# A minibinder and its interface with a DUF2513 protein

The target is a DUF2513 domain-containing protein.

Target sequence: MKRDMDLIRRIAFATEELESGQTLDGLEDVEPATFAQHVVWMKEAGLVEAIVPTRLSGEGDFAMVNRLTWQGCDFLDAARDEGLWSKAKATVIKPSASFTFGLLKDWLTSEIRQGLPTLGM

Starting binder: NDLYYIEPEELQQLINFADNALRDMAEGGAVEIARRLRRRYRRALRRYRRLVREGAPAEEISAALFRLLLAIVEVLREFRRLSQ

This is the structural model for those sequences.
């Protein structure tokens, strides 16, 4: 199974919508095992706090996300704009043979910085 | 084998989430729903704990864990639904 960066972004948005004491245990059109695997990856990347009971094989089909971390909030804010996200997919994610999450974050941050309005104009 | 496993600390966190959700549902007026969900959840939890304490076969413990996880998910889903 390959990382689906659109799914990771969707999970981050759904997690942002949680109120105190709520958890996210899936998305409507996503197989439970696919959801759980992406939560594991987001947890490893430090984007969320979550609990993923696993089978001894290492596969899981339960996941409960409780919040975004500080880093998760930063990622989502950088990835929030649809136009910028589409550009990131076409430029960094899709064509990169050596794609890493670190490269994506650096690219998004750079694009946002370049797009900031100049004060006193 | 393809048996369910969870760290004791993670299971305790899920138990805390479920207990808090049930309390909040009842305080928010969903007393009958909270009572029904609590009964099912508590039954599953007691069975799981008993089988672990007794050293039951791993397959039996894993099946009890799965049912407990389903009961917890049901509580948390209902809590989220009622809070939206």

Nothing here was measured: every structure and every effect on binding is a computer prediction.

## Aromatic residues on the helices

Problem: F66, on the binder's third helix, rests against target F62. What does F66R do?

Solution: The mutation is predicted to stabilize the complex. R66 gives up the aromatic contact for a salt bridge with target D61, so pairing with this acidic loop residue may be worth more than covering its neighbor. This mutant becomes the parent, the best design so far and the base for further mutations.

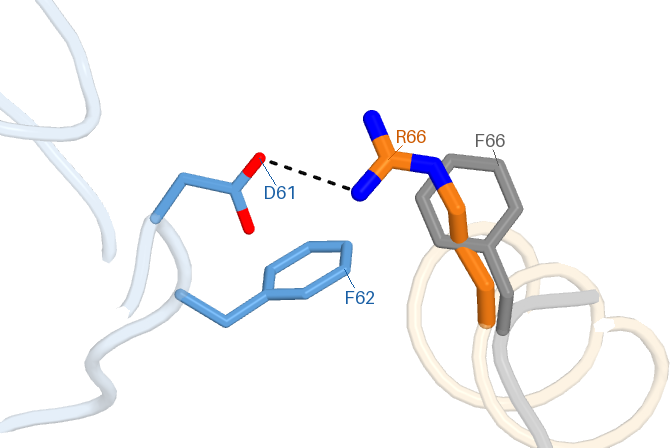
F66R beside target D61 and F62, with the old side chain in gray, the new one in orange and target residues in blue. Each close-up shows one of several predicted models, with close polar atoms joined by dashes; the text follows the consensus of the predictions, so the two can differ.

Problem: On the first helix, binder F17 lies against target T23 and N66. How does adding a hydroxyl through F17Y affect the complex?

Solution: The predicted effect is about neutral, and the parent stays. Y17 keeps both contacts and adds a hydrogen bond to target N66. That bond may only repay the cost of taking the two polar groups out of water.

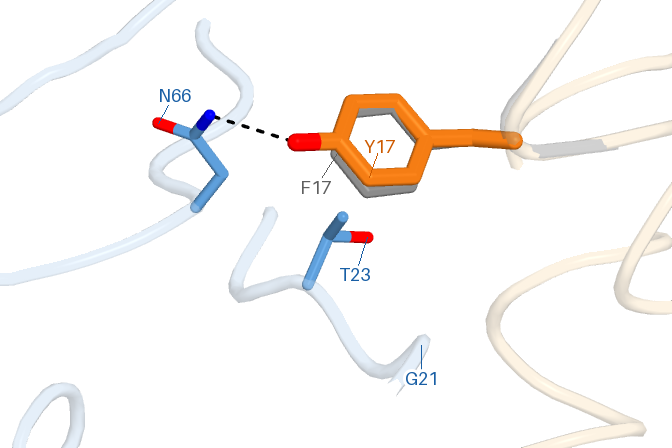
F17Y with target G21, T23 and N66.

## The N-terminal loop and nearby helix positions

Problem: Binder Y4 leans on target R55 and hydrogen-bonds to target D61, while binder L70, on the third helix, has no lasting contact in this parent. What follows from Y4W+L70R?

Solution: This mutant comes out ahead in the prediction, and both mutations are carried forward. W4 loses the hydrogen bond but spreads across target P53, T54, R55, G60 and D61. R70 finds no steady partner. The larger ring's coverage of the target loop is a plausible cause, although neither mutation is tested alone.

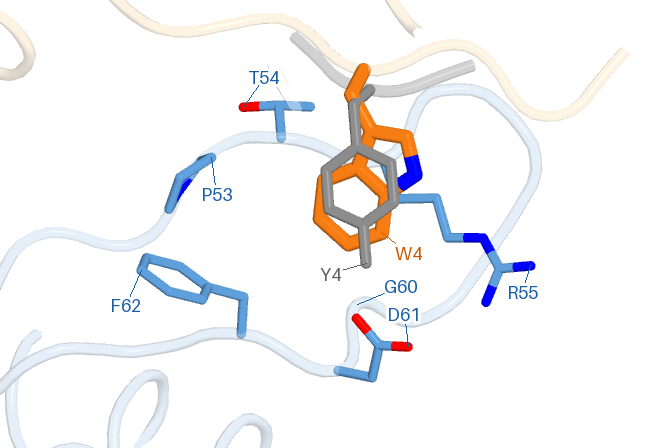
Y4W among target P53, T54, R55, G60, D61 and F62.

Problem: In the same binder loop, D2 forms a salt bridge with target R55 and a hydrogen bond with target S57, and I6 touches target P53. How does D2L+I6V compare with the parent?

Solution: It falls far behind in the prediction and is dropped. L2 lies against target R55 but cannot make either polar interaction, while V6 still reaches target P53. Binder W4 also loses touch with target D61. Removing the polar links while shrinking a packing residue may loosen the whole loop.

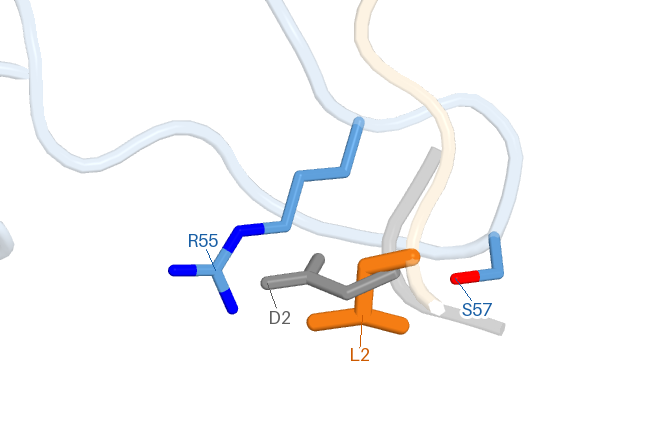
D2L next to target R55 and S57.

Problem: E10, on the binder's first helix, makes a salt bridge with target K43 and sits against target I51. What happens with E10F?

Solution: The predicted effect is strongly negative, so E10 stays. F10 only grazes those two residues. Elsewhere, binder D2 loses its salt bridge to target R55 and binder L69 leaves target P53. The bulky ring probably fits poorly here and disturbs the seating of other residues.

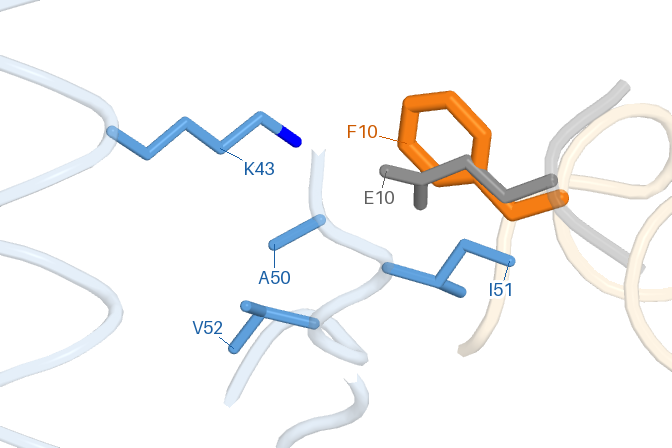
E10F with target K43, A50, I51 and V52.

Problem: Now reverse two charges with E10K+R80E. Binder E10 pairs with target K43, and binder R80, late in the third helix, rests on target Q22. Where does this mutant land?

Solution: It is predicted to destabilize the complex severely and is set aside. The binder cannot be placed reliably, so there are no new contacts to interpret. Repulsion between binder K10 and target K43 is a reasonable guess, but E80 could also be responsible.

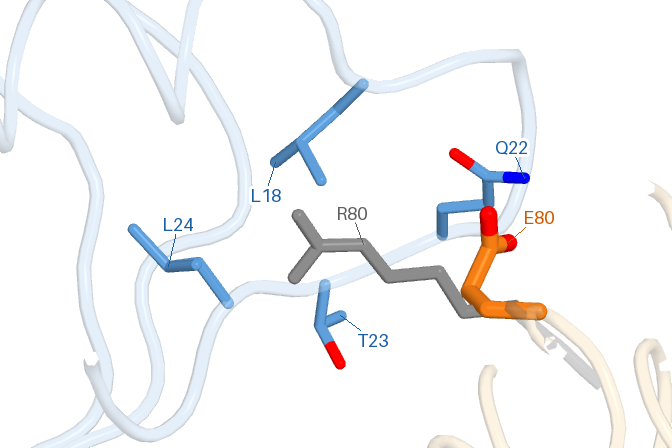
R80E, laid onto the parent's pose, with target L18, Q22, T23 and L24.

Problem: Binder I6 meets target P53, whereas S83, near the binder's other end, only brushes target Q22. What would you expect of I6W+S83Q?

Solution: The pair comes out far behind in the prediction, leaving the parent unchanged. Again the binding pose is uncertain. Tryptophan may be too large for the space beside target P53, though its effect cannot be separated from that of S83Q.

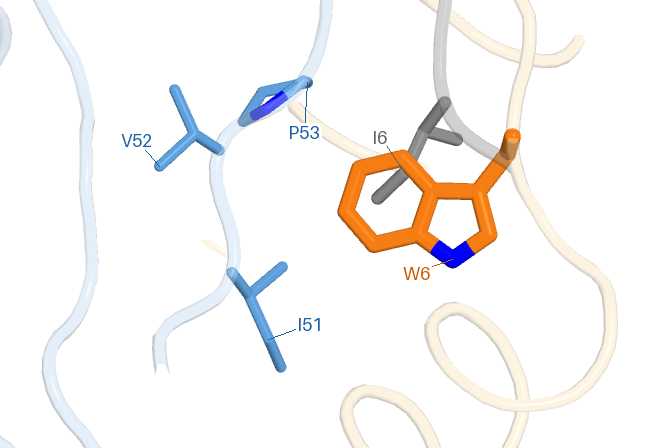
I6W with target I51, V52 and P53.

## The third helix and the tip of the loop

Problem: Binder L76 sits against target M64, and binder S83 is just within reach of target Q22. How does L76I+S83Q fare?

Solution: The predicted effect is large and negative, and neither mutation is kept. I76 still touches target M64 and Q83 gains a hydrogen bond to target Q22, but binder F79 loses its contact with that glutamine. These modest shifts hardly explain so large a loss. Isoleucine's branched side chain may suit the helix less well, and S83Q, shared with the previous mutant, is also a suspect.

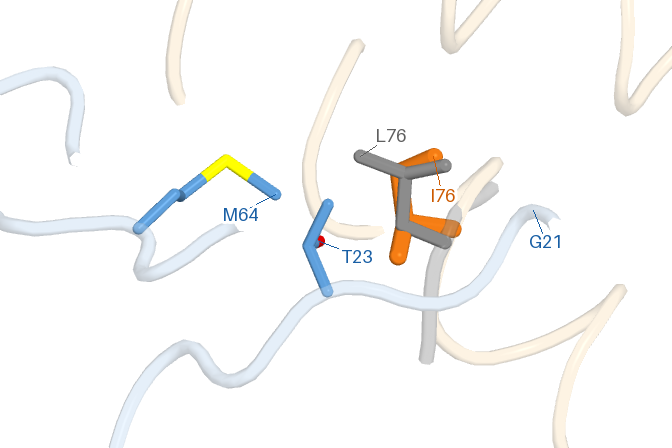
L76I near target G21, T23 and M64.

Problem: Return to binder D2, with its salt bridge to target R55 and hydrogen bond to target S57. What does D2L do by itself?

Solution: Alone, it is predicted to destabilize the complex, so D2 remains. L2 now lies against target G58 and E59, which apparently does not make up for the missing polar interactions. The loss is smaller than with D2L+I6V, suggesting that I6V adds a cost of its own in that pair.

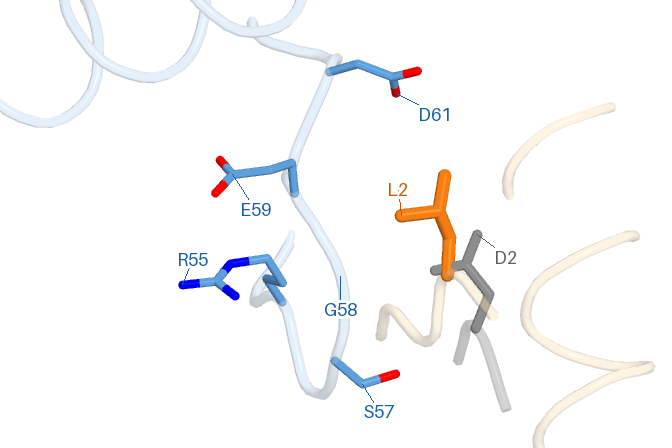
D2L with target R55, S57, G58, E59 and D61.

Problem: Binder R77 lies along target D25 and forms a salt bridge with it, while binder F79 covers target G21 and Q22. Which way does R77A+F79Y go?

Solution: It comes out behind in the prediction and is not retained. A77 scarcely reaches target D25, whereas Y79 keeps both of the old ring's contacts. The missing salt bridge is the likelier cause, although the pair cannot establish that.

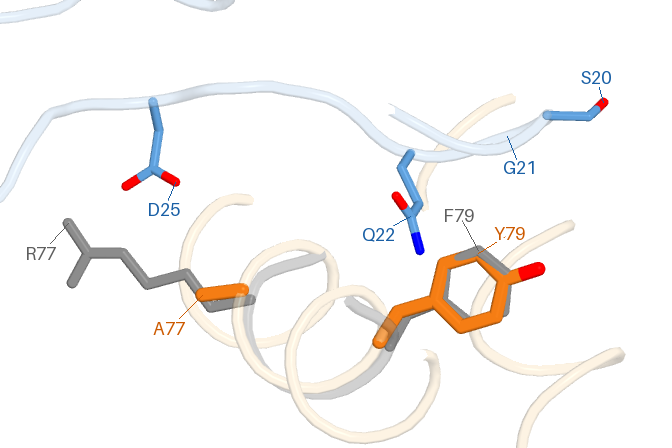
R77A+F79Y with target S20, G21, Q22 and D25.

Problem: Along the same helix, binder V73 touches target F62 and binder R80 touches target Q22. What is the effect of V73R+R80K?

Solution: Together they are predicted to stabilize the complex, and this mutant becomes the parent. R73 keeps the contact with target F62 and extends to target D25. K80 stays on target Q22 and hydrogen-bonds to the backbone of target T23. A long, positively tipped side chain plausibly suits the space between an aromatic ring and an acid, but either mutation could supply the gain.

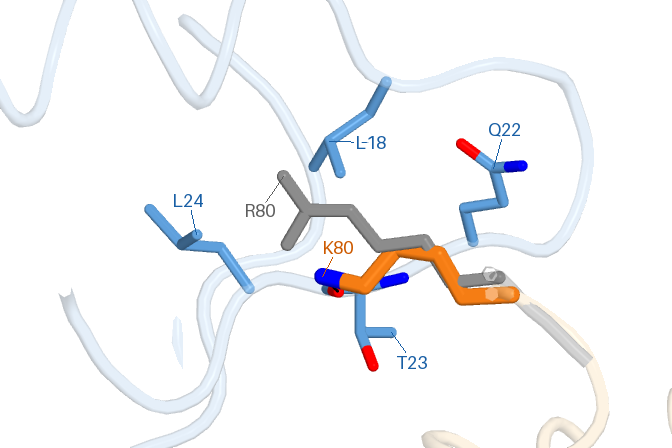
R80K beside target L18, Q22, T23 and L24.

Problem: Binder D2 bonds with target R55 and S57, and binder R77 pairs with target D25. How does the complex respond to D2P+R77W?

Solution: The prediction puts this mutant far behind, and the parent stands. P2 only skims target S57 and G58, and W77 has no settled contact. Binder L3 gains backbone hydrogen bonding to target S57, but that seems a poor exchange for salt bridges in separate regions of the interface.

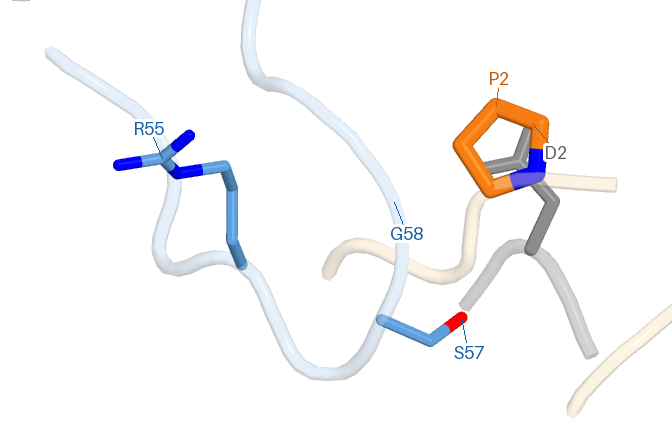
D2P near target R55, S57 and G58.

Problem: Binder F79 rests on target G21 and Q22. Its neighbor K80 also touches target Q22 and bonds to the backbone of target T23. What comes of F79N+K80H?

Solution: A strongly negative effect is predicted, so both mutations are discarded. N79 makes no lasting contact, and H80 stays on target Q22 without the backbone bond. Binder R73 gains a salt bridge to target D25, but the loss of the ring's packing, the lysine's bond or both probably outweighs it.

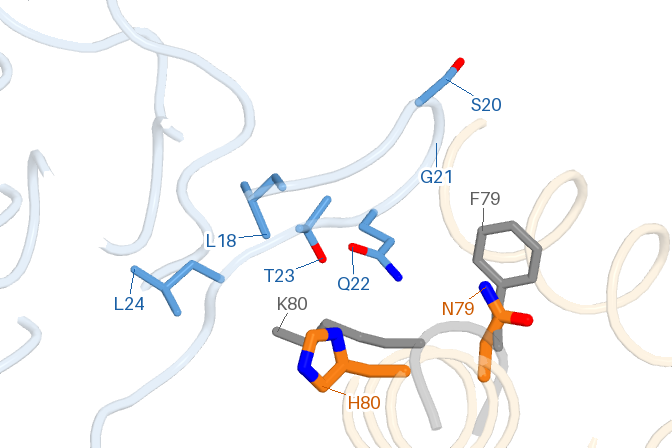
F79N+K80H with target L18, S20, G21, Q22, T23 and L24.

## The face of the first helix

Problem: Binder E10 contacts target K43 and I51, and over on the third helix, binder F79 contacts target G21 and Q22. Where does E10D+F79Y leave the design?

Solution: It comes out about level in the prediction, and the parent is retained. D10 keeps target I51 but loses the salt bridge, while Y79 keeps only target G21. The bridge to target K43 therefore looks dispensable, at least in this pair. The earlier losses involving position 10 may owe more to bulk or to giving up the negative charge.

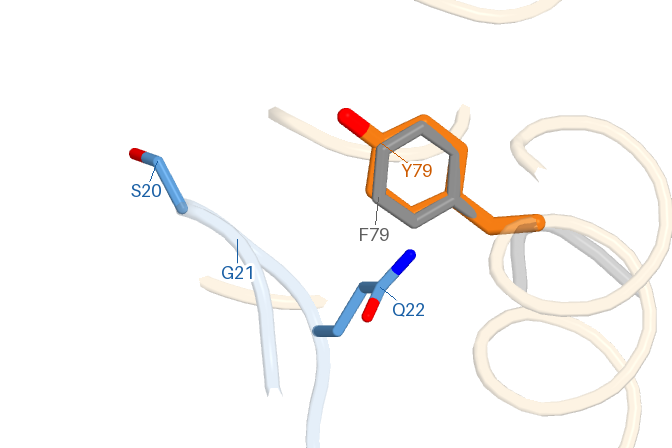
F79Y beside target S20, G21 and Q22.

Problem: Binder L14 nestles against I51 and M64 on the target's strands. What does the larger side chain of L14F do?

Solution: It is predicted to destabilize the complex, so L14 stays. F14 keeps both contacts and adds target T23, but the binder's loop shifts: W4 leaves target G60 and D61 for F62, and I6 moves from target P53 to I51. The extra bulk seems to gain local contact at the expense of the loop's fit.

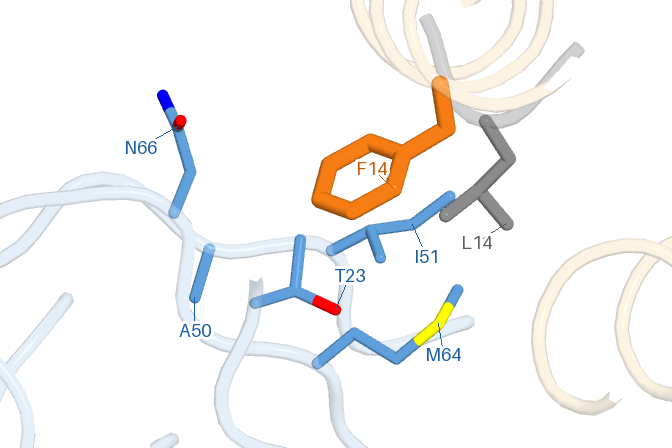
L14F among target T23, A50, I51, M64 and N66.

Problem: The ring of binder F17 lies on target T23 and N66. What changes with F17L?

Solution: The predicted stability is essentially unchanged, and the parent keeps F17. L17 makes only glancing contact with target G21, T23 and N66. Since tyrosine is also neutral here, the exact contacts at this position probably matter little.

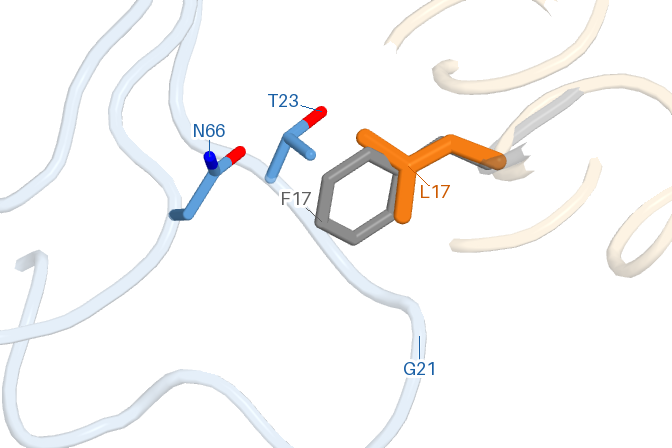
F17L with target G21, T23 and N66.

## The whole interface

The best design carries Y4W+F66R+L70R+V73R+R80K. It comes out far ahead of the starting binder in the prediction, with a confidently modelled interface.

Final sequence: NDLWYIEPEELQQLINFADNALRDMAEGGAVEIARRLRRRYRRALRRYRRLVREGAPAEEISAALRRLLRAIREVLREFKRLSQ

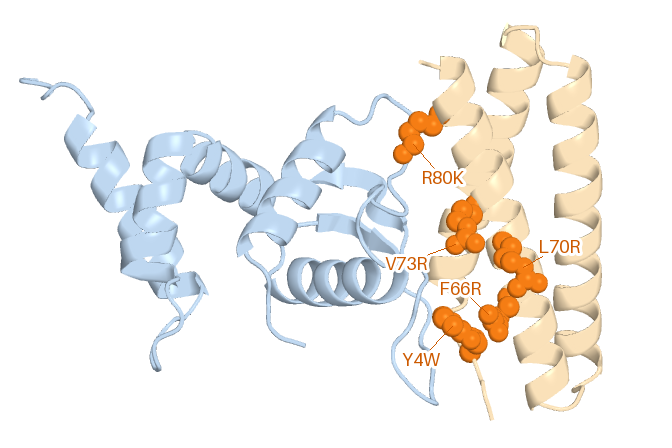
The final complex, with the target in pale blue, the binder in pale orange and side chains that differ from the start as orange spheres.

In the binder's N-terminal loop, the predictions favor an aspartate at position 2 for target R55 and S57, a broad aromatic ring at 4, and isoleucine at 6 against target P53. Backbone hydrogen bonds from binder L3 and Y5 to target L56 and T54 align this stretch.

On the first helix, they favor an acidic residue at 10 and leucine at 14 against target I51 and M64, while position 17 tolerates phenylalanine, tyrosine or leucine.

On the third helix, they favor long, basic side chains: arginines at 73 and 77 near target D25, and lysine at 80 by the backbone of target T23. Arginine is also favored at 66, although its salt bridge to target D61 is not among the final contacts. Binder L69, L76 and F79 supply nonpolar packing. The preferences at 4, 73 and 80, like several others, rest on paired mutations.

The predictions argue against nonpolar replacements for D2, phenylalanine at 10 or 14, and combinations that resize I6, reverse the charges at 10 and 80, remove R77 or the ring at 79, or include S83Q. An added contact is a poor guide by itself, so check what the rest of the interface gives up for it.